# Design review: a nanobody against an FmdE family protein

The target was an FmdE family protein from *Polaromonas*.

Target sequence: MRFKPFTSILALILGISTSVASTAQNLAVNSDRTHDEWIALGEAVHGGFGSHIALGIRIGQDALQRLDAKRREVNVKVTEGKNSPCACVADGIMIATSASPGQKSLVVAPKTEDATYMTMIEVTHKVNGATVSYQVPASSMEPLARMNPGTSPRQRLAMVFGMPAGQLFELTGAR

Starting nanobody, numbered sequentially along the chain: DVQLQASGGGSVQAGGSLRLSCVASQNLDEFFSLGWYRQVPGSQRERVALIHKEVIIYAGSVEGRFTISRDNAKNSIYLQMNNLKPEDSAVYYCRAVNYGIYWGQGTQVTVSS

Here is the predicted structure of the unmutated complex.
């Protein structure tokens, strides 16, 4: 186990922390997966690796951390807004959470007529019912859509994983 | 800006008891998730107890021996630890979650045979 009590923990252990800071290091909830491993999973499941897959992975990791859930311990509902180009974020969430249609733990709901968001996501802990909700506005994907078509999976993943979470998605509920 | 202050750790012989406390700087109802976690050096933090509304989840290794509770008037959560075993020795952390994820500083629990 090469991880890293440091990334979220050693600094927190030694200090009185009035604010637990970085979520970017905490997104490595599954320490056994590198960037190349994430890409390989995307290619196996989705047939490719684009910015929507990387975004779905980030949302799924954030949800597991907030819910204190392990893989296979959540139900996921993904709803597309009117102008969503695809429900591809759902496959990234599937990869991160192991929620899947075959387990009946991942549902892609019918597309709505609401043009105010690209995607809405609800993740629910199977044991205690705790639920977090996310919204992906269309503006989050504009910088990523302007990337050159030849941009590699590694470059797309690095950009999405490097962006501040507030530029990608909004946590709209926690109940 | 959320602050969590954990206390109550110490040394005790096996079979003994300790009570950990964690005081939050905000009303506990502002969090949807409250819990206690522990970490042995070289290992990842593991959940000990988690409370969401009225549902409580315990780690299997502590169920029946540990009890999480809350006191909203004191903005505090507690972990009552009974029948302590050497394998319970760890640094214990409280955690609170709302739109942020907040950790208290650790408090050391040491159980000797």
């Amino acid at each position: 186990m090469r991880f890293k009590p440091f990334t979220s923990i050693l600094a927190l252990i030694l200090g009185i922390s009035t604010s637990v800071a970085s979520t970017a290091q905490n997104l490595a909830v599954n320490s056994d997966r590198t960037h190349d491993e994430w890409i390989a999973l995307g290619e196996a499941v989705h047939g490719g690796f684009g910015s929507h897959i990387a975004l779905g992975i980030r949302i799924g990791q954030d949800a597991l951390q907030r819910l204190d859930a392990k893989r296979r311990e959540v139900n996921v509902k993904v709803t597309e807004g009117k102008n969503s180009p695809c429900a591809c974020v759902a496959d990234g969430i599937m990869i991160a959470t192991s929620a899947s249609p075959g387990q009946k733990s991942l549902v892609v709901a019918p597309k709505t007529e609401d043009a105010t968001y690209m995607t809405m996501i609800e993740v629910t802990h199977k044991v205690n019912g705790a639920t977090v909700s996310y919204q992906v506005p269309a503006s989050s994907m504009e910088p990523l859509a302007r990337m050159n078509p030849g941009t590699s999976p590694r470059q797309r993943l690095a950009m999405v994983f490097g962006m501040p979470a507030g530029q990608l998605f909004e946590l709209t509920g926690a109940r | 800006d959320v602050q969590l202050q954990a206390s109550g750790g110490g040394s005790v012989q096996a079979g003994g008891s300790l009570r950990l406390s964690c005081v939050a700087s905000q009303n506990l109802d502002e969090f949807f998730s409250l819990g206690w976690y522990r970490q042995v050096p070289g290992s990842q933090r593991e959940r000990v107890a988690l409370i969401h509304k009225e549902v409580i989840i315990y780690a299997g290794s502590v169920e029946g021996r540990f009890t999480i509770s809350r006191d909203n008037a004191k903005n505090s959560i507690y972990l009552q630890m009974n029948n302590l075993k050497p394998e319970d020795s760890a640094v214990y952390y409280c955690r609170a979650v709302n739109y942020g994820i907040y950790w208290g500083q650790g408090t050391q629990v040491t159980v000797s045979s």

All structures and binding outcomes here were computed, not measured.

## Round 1: V55I

V55I, in CDR2, scored level with the starting design, which remained the template, the best design so far. Valine and isoleucine both rested against the target's loop residue Asn128, and the extra carbon found no new partner.

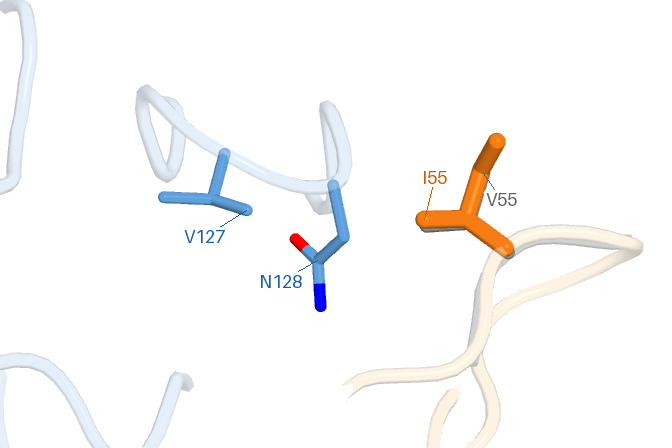
V55I near target Val127 and Asn128, with the old side chain gray, the new one orange and target residues blue. Dashes in these pictures mark polar contacts in a single prediction; a bond that most other predictions lack is treated as absent in the text.

## Round 2: I101V

With I101V in CDR3, predicted binding was weaker. Ile101 had leaned on Gln65 and Arg66 of a target helix, whereas Val101 met target Gln25, backbone to backbone, and Leu27. The repositioned binder also gained a backbone hydrogen bond from Trp103 to target Ser22, while its Val97 left Arg66. The new contacts apparently did not compensate for those lost.

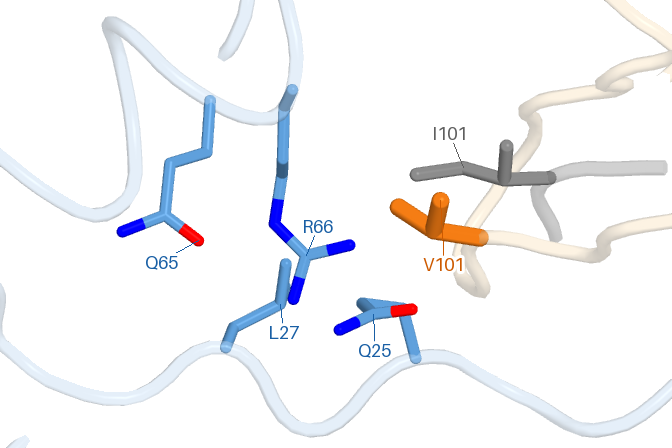
I101V with target Gln25, Leu27, Gln65 and Arg66.

## Round 3: Y102T

The CDR3 replacement Y102T scored below the template. Neither tyrosine nor threonine touched the target consistently, so although the binder moved, direct contacts did not explain the loss.

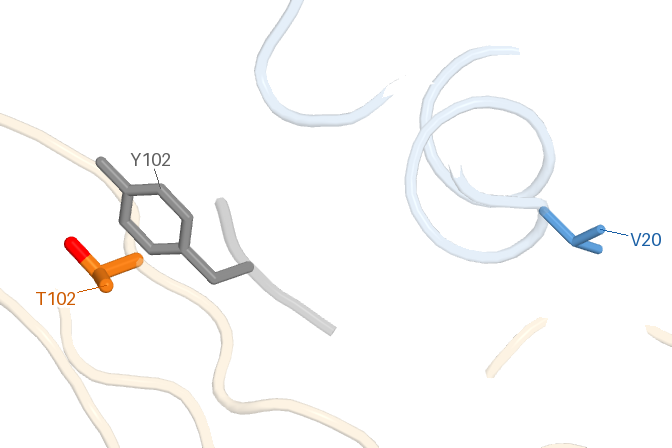
Y102T with target Val20.

## Round 4: I57Q

I57Q in CDR2 weakened predicted binding. Ile57 had lain against target Val127 and Asn128, while glutamine made only a hydrogen bond to Asn128. Nonpolar contact with this loop seemed to be worth more than the polar bond.

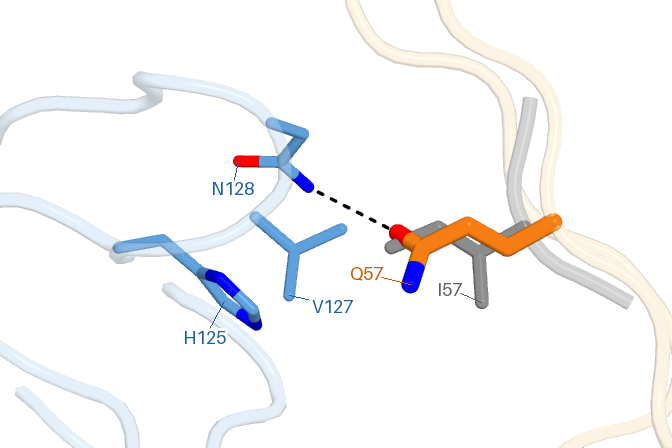
I57Q beside target His125, Val127 and Asn128.

## Round 5: R95V

R95V, in CDR3, scored far below the template. Arg95 had donated a hydrogen bond to the backbone of target Gln65. Valine's short, nonpolar side chain could offer no such bond, which may be why the variant could not be placed reliably on the target.

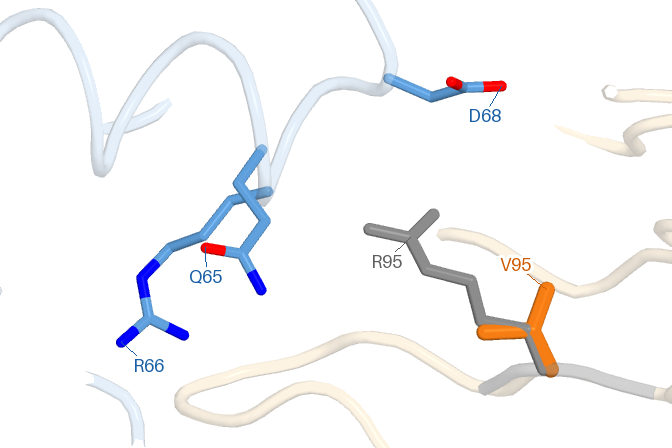
R95V laid onto the template's pose, with target Gln65, Arg66 and Asp68.

## Round 6: V97E

Predicted binding was far weaker after V97E in CDR3. Val97 had touched target Arg66, but glutamate, despite its complementary charge, gave no trustworthy model of the complex. A larger side chain may not have fitted there.

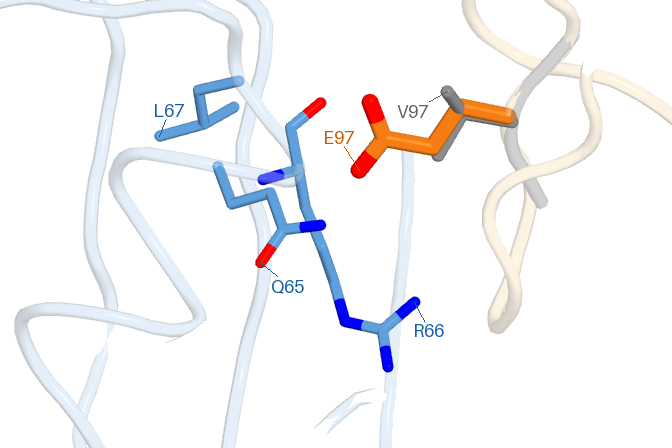
V97E superimposed on the template's pose, with target Gln65, Arg66 and Leu67.

## Round 7: R95T

R95T made predicted binding much weaker. As with valine, the binder's placement became uncertain. Threonine's hydroxyl was no substitute, suggesting that the bond to the target's Gln65 backbone needed arginine's reach, or that its charge mattered.

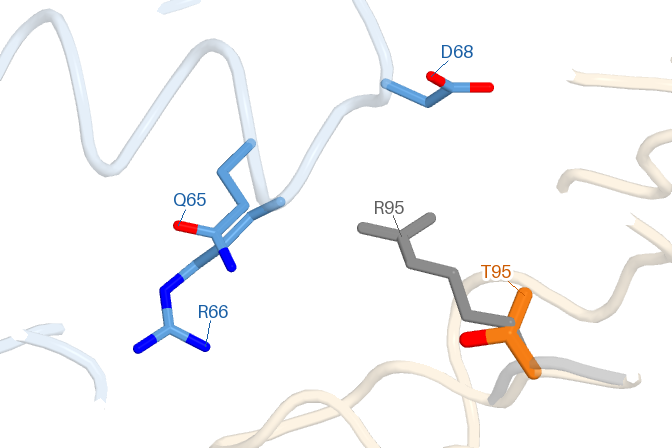
R95T laid onto the template's pose, near target Gln65, Arg66 and Asp68.

## Round 8: V97I

The replacement V97I scored far below the template. Where valine had met target Arg66, isoleucine left no dependable binding geometry. Since a charged and a nonpolar replacement both fared badly, limited room was a likelier cause than charge alone.

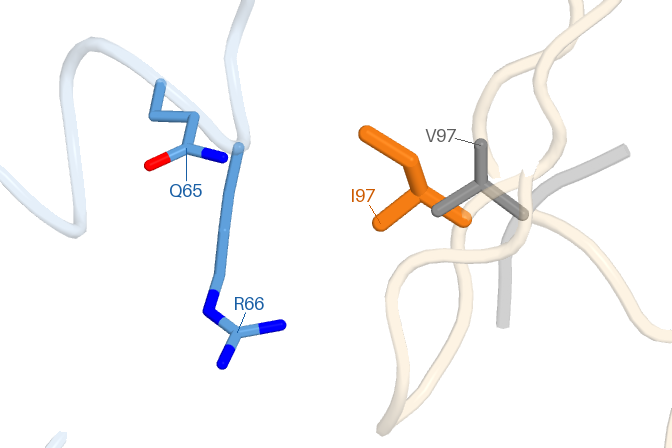
V97I with target Gln65 and Arg66.

## Round 9: F32D

F32D in CDR1 gave far weaker predicted binding. Phe32 had covered Ala130, Val132, Ala174 and Arg175 on the target's strands, and with aspartate no convincing complex emerged. A small, charged side chain probably suited this largely nonpolar patch poorly, even with Arg175 nearby.

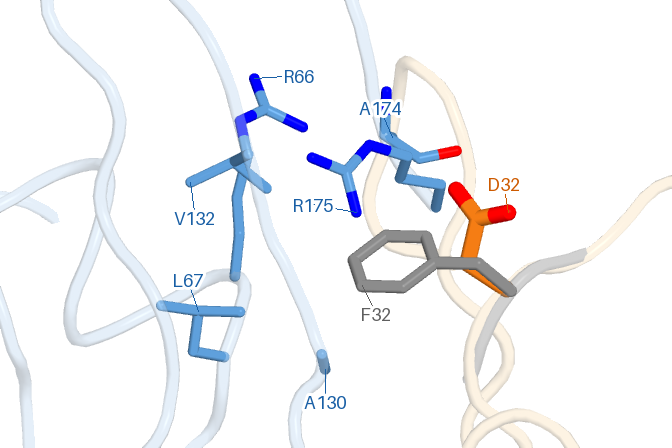
F32D overlaid on the template's pose, with target Ala130, Val132, Ala174 and Arg175.

## Round 10: S33M

S33M in CDR1 scored above the template and was carried forward. Serine had made no lasting contact, whereas methionine reached target Leu67, plausibly burying more nonpolar surface. The binder shifted and its Val97 lost touch with target Arg66, so that contact appeared dispensable.

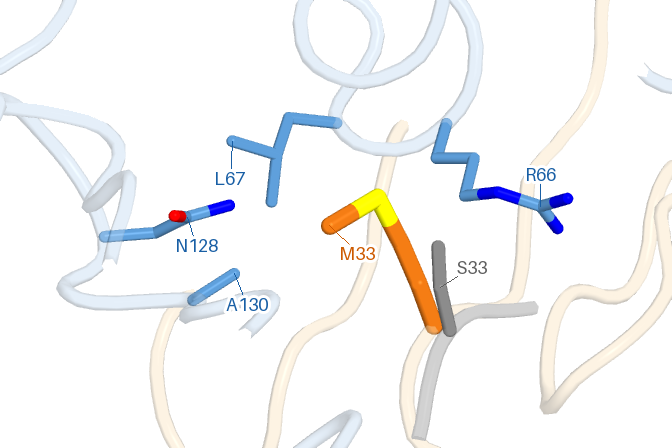
S33M with target Arg66, Leu67, Asn128 and Ala130.

## Round 11: F32M

Predicted binding grew stronger with F32M, which joined S33M in the template. Met32 kept the target partners that Phe32 had by then: Leu67, Ala130, Val132, Ala174 and Arg175. Its flexible chain may have fitted the patch better than a rigid ring. The binder also resettled, bringing its Leu50 against target Asp68.

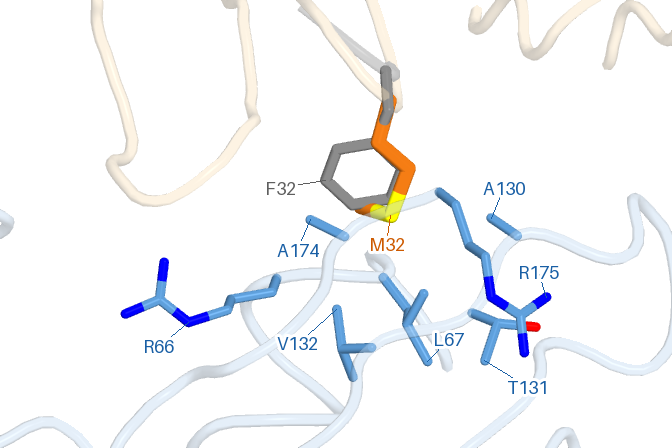
F32M among target Leu67, Ala130, Val132, Ala174 and Arg175.

## Round 12: M32I

M32I scored below the new template. Isoleucine held on to target Ala174 and Arg175 but gave up Leu67, Ala130 and Val132. Being shorter and branched near the backbone, it probably could not span the patch as methionine and phenylalanine had.

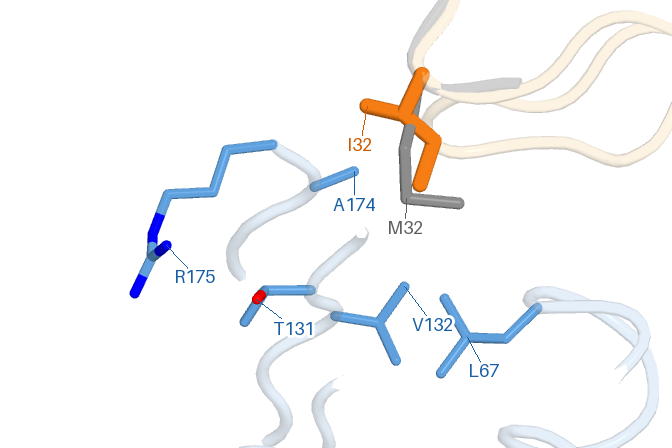
M32I with target Leu67, Val132, Ala174 and Arg175, the template laid onto the new pose.

## Round 13: Y99F

Y99F in CDR3 left predicted binding about the same and was not kept. Phenylalanine retained the backbone hydrogen bond to target Arg66 and the contact along Leu171, Thr172 and Gly173. It lost tyrosine's hydrogen bond to the Thr172 backbone but picked up Ala174, so the hydroxyl either mattered little or was compensated for.

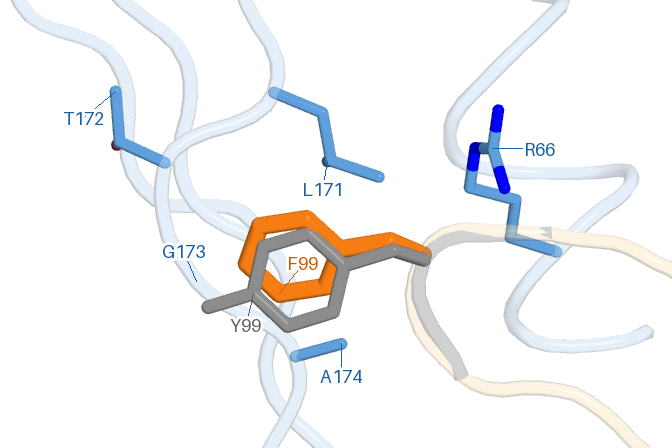
Y99F with target Arg66 and Leu171 to Ala174, the template laid onto the new pose.

## Round 14: I101Y

With I101Y, the design scored far below the template. Ile101 had been touching target Arg66; tyrosine met Gln65 instead, and the binder's Tyr99 gained contact with target Ala174 as the complex rearranged. Together with I101V, this suggested a site sensitive to both added and reduced bulk.

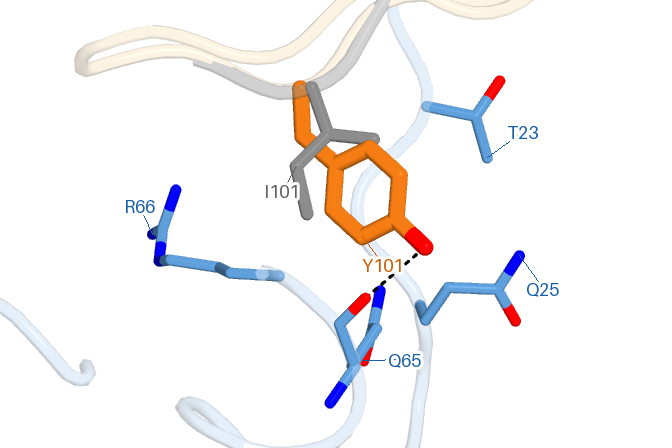
I101Y with target Thr23, Gln25, Gln65 and Arg66, the template overlaid on the new pose.

## Round 15: Y102Q

Y102Q led to weaker predicted binding. Glutamine, like tyrosine, had no persistent partner on the target, leaving the contacts without an explanation for the drop.

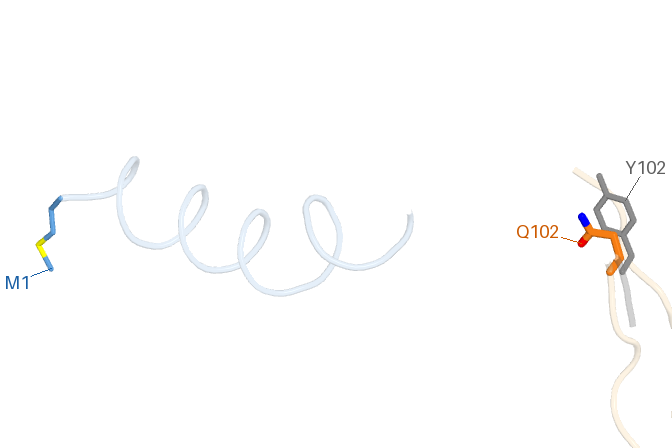
Y102Q with target Met1.

## Round 16: Y102L

Y102L scored below the template. Leucine formed no stable target contact either. Polar and nonpolar replacements alike had moved the binder, so the tyrosine may have helped indirectly, perhaps by supporting the shape of CDR3.

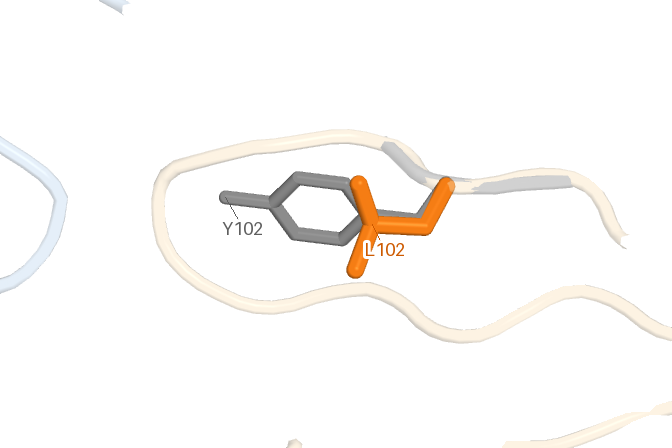
Y102L, the template laid onto the new pose, with no target residue close enough to draw.

## Round 17: L50N

L50N in CDR2 strengthened predicted binding and entered the template. Leucine had merely rested against the target's loop residue Asp68, while asparagine formed a hydrogen bond to it. An amide was probably a better neighbor for this acidic residue, which the binder's framework Tyr37 and Arg47 also engaged.

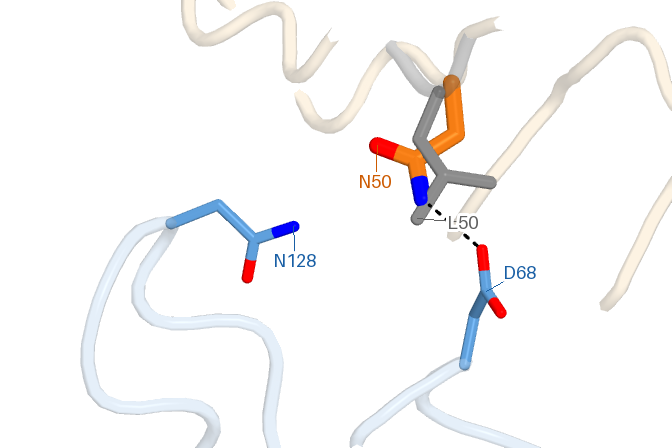
L50N with target Asp68 and Asn128, the template superimposed on the new pose.

## Round 18: Y99L

Y99L scored about even with the template, which kept Tyr99. Leucine preserved the backbone hydrogen bond to target Arg66 and the contacts with Leu171 and Gly173, but lost Thr172, and the binder's Ile101 slipped off target Gln65. An aromatic ring thus seemed unnecessary at position 99.

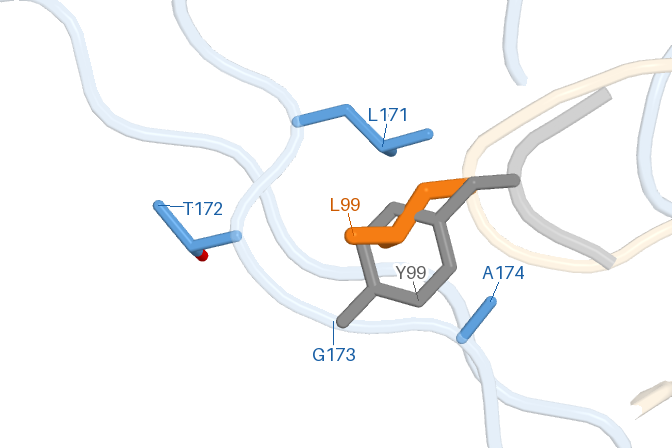
Y99L beside target Leu171, Thr172, Gly173 and Ala174.

## The best design and what the target favored

The best design combined F32M, S33M and L50N. It scored far above the starting nanobody, and its interface was modelled with confidence.

Final sequence: DVQLQASGGGSVQAGGSLRLSCVASQNLDEFMMLGWYRQVPGSQRERVANIHKEVIIYAGSVEGRFTISRDNAKNSIYLQMNNLKPEDSAVYYCRAVNYGIYWGQGTQVTVSS

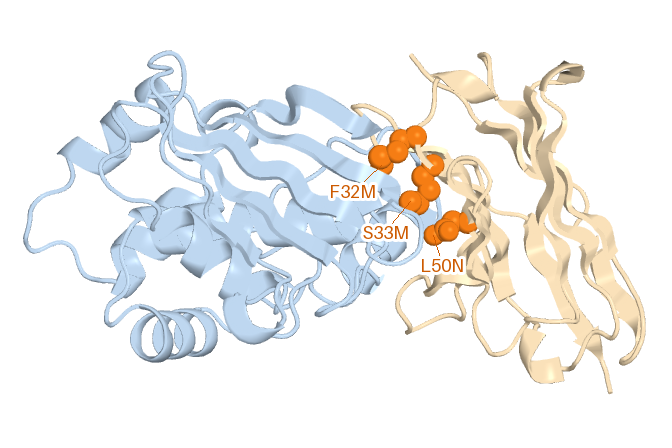
The final complex, with the target pale blue, the binder pale orange and the side chains from F32M, S33M and L50N as orange spheres.

In CDR1, the predictions favored long, flexible, nonpolar side chains: Met32 across target Leu67 and the neighboring strands, and Met33 against Leu67. At position 32, phenylalanine and isoleucine each scored below methionine, and aspartate was very costly.

Around target Asp68 they favored polar partners. Asn50 supplied a hydrogen bond, alongside another from Tyr37 and a salt bridge from Arg47, although those framework residues were never varied. At the target's Val127 and Asn128, nonpolar Ile57 was preferred to glutamine, position 55 accepted valine or isoleucine, and His52 made contact but went untested.

In CDR3, the predictions favored keeping Arg95 and Ile101 against the target helix, Val97 small, and Tyr102 in place despite its lack of steady contact. Shortening residue 95 and enlarging 97 or 101 were the clearest changes to avoid there. Position 99 was more forgiving, with tyrosine, phenylalanine and leucine giving similar predicted binding along the target strand from Leu171 to Gly173.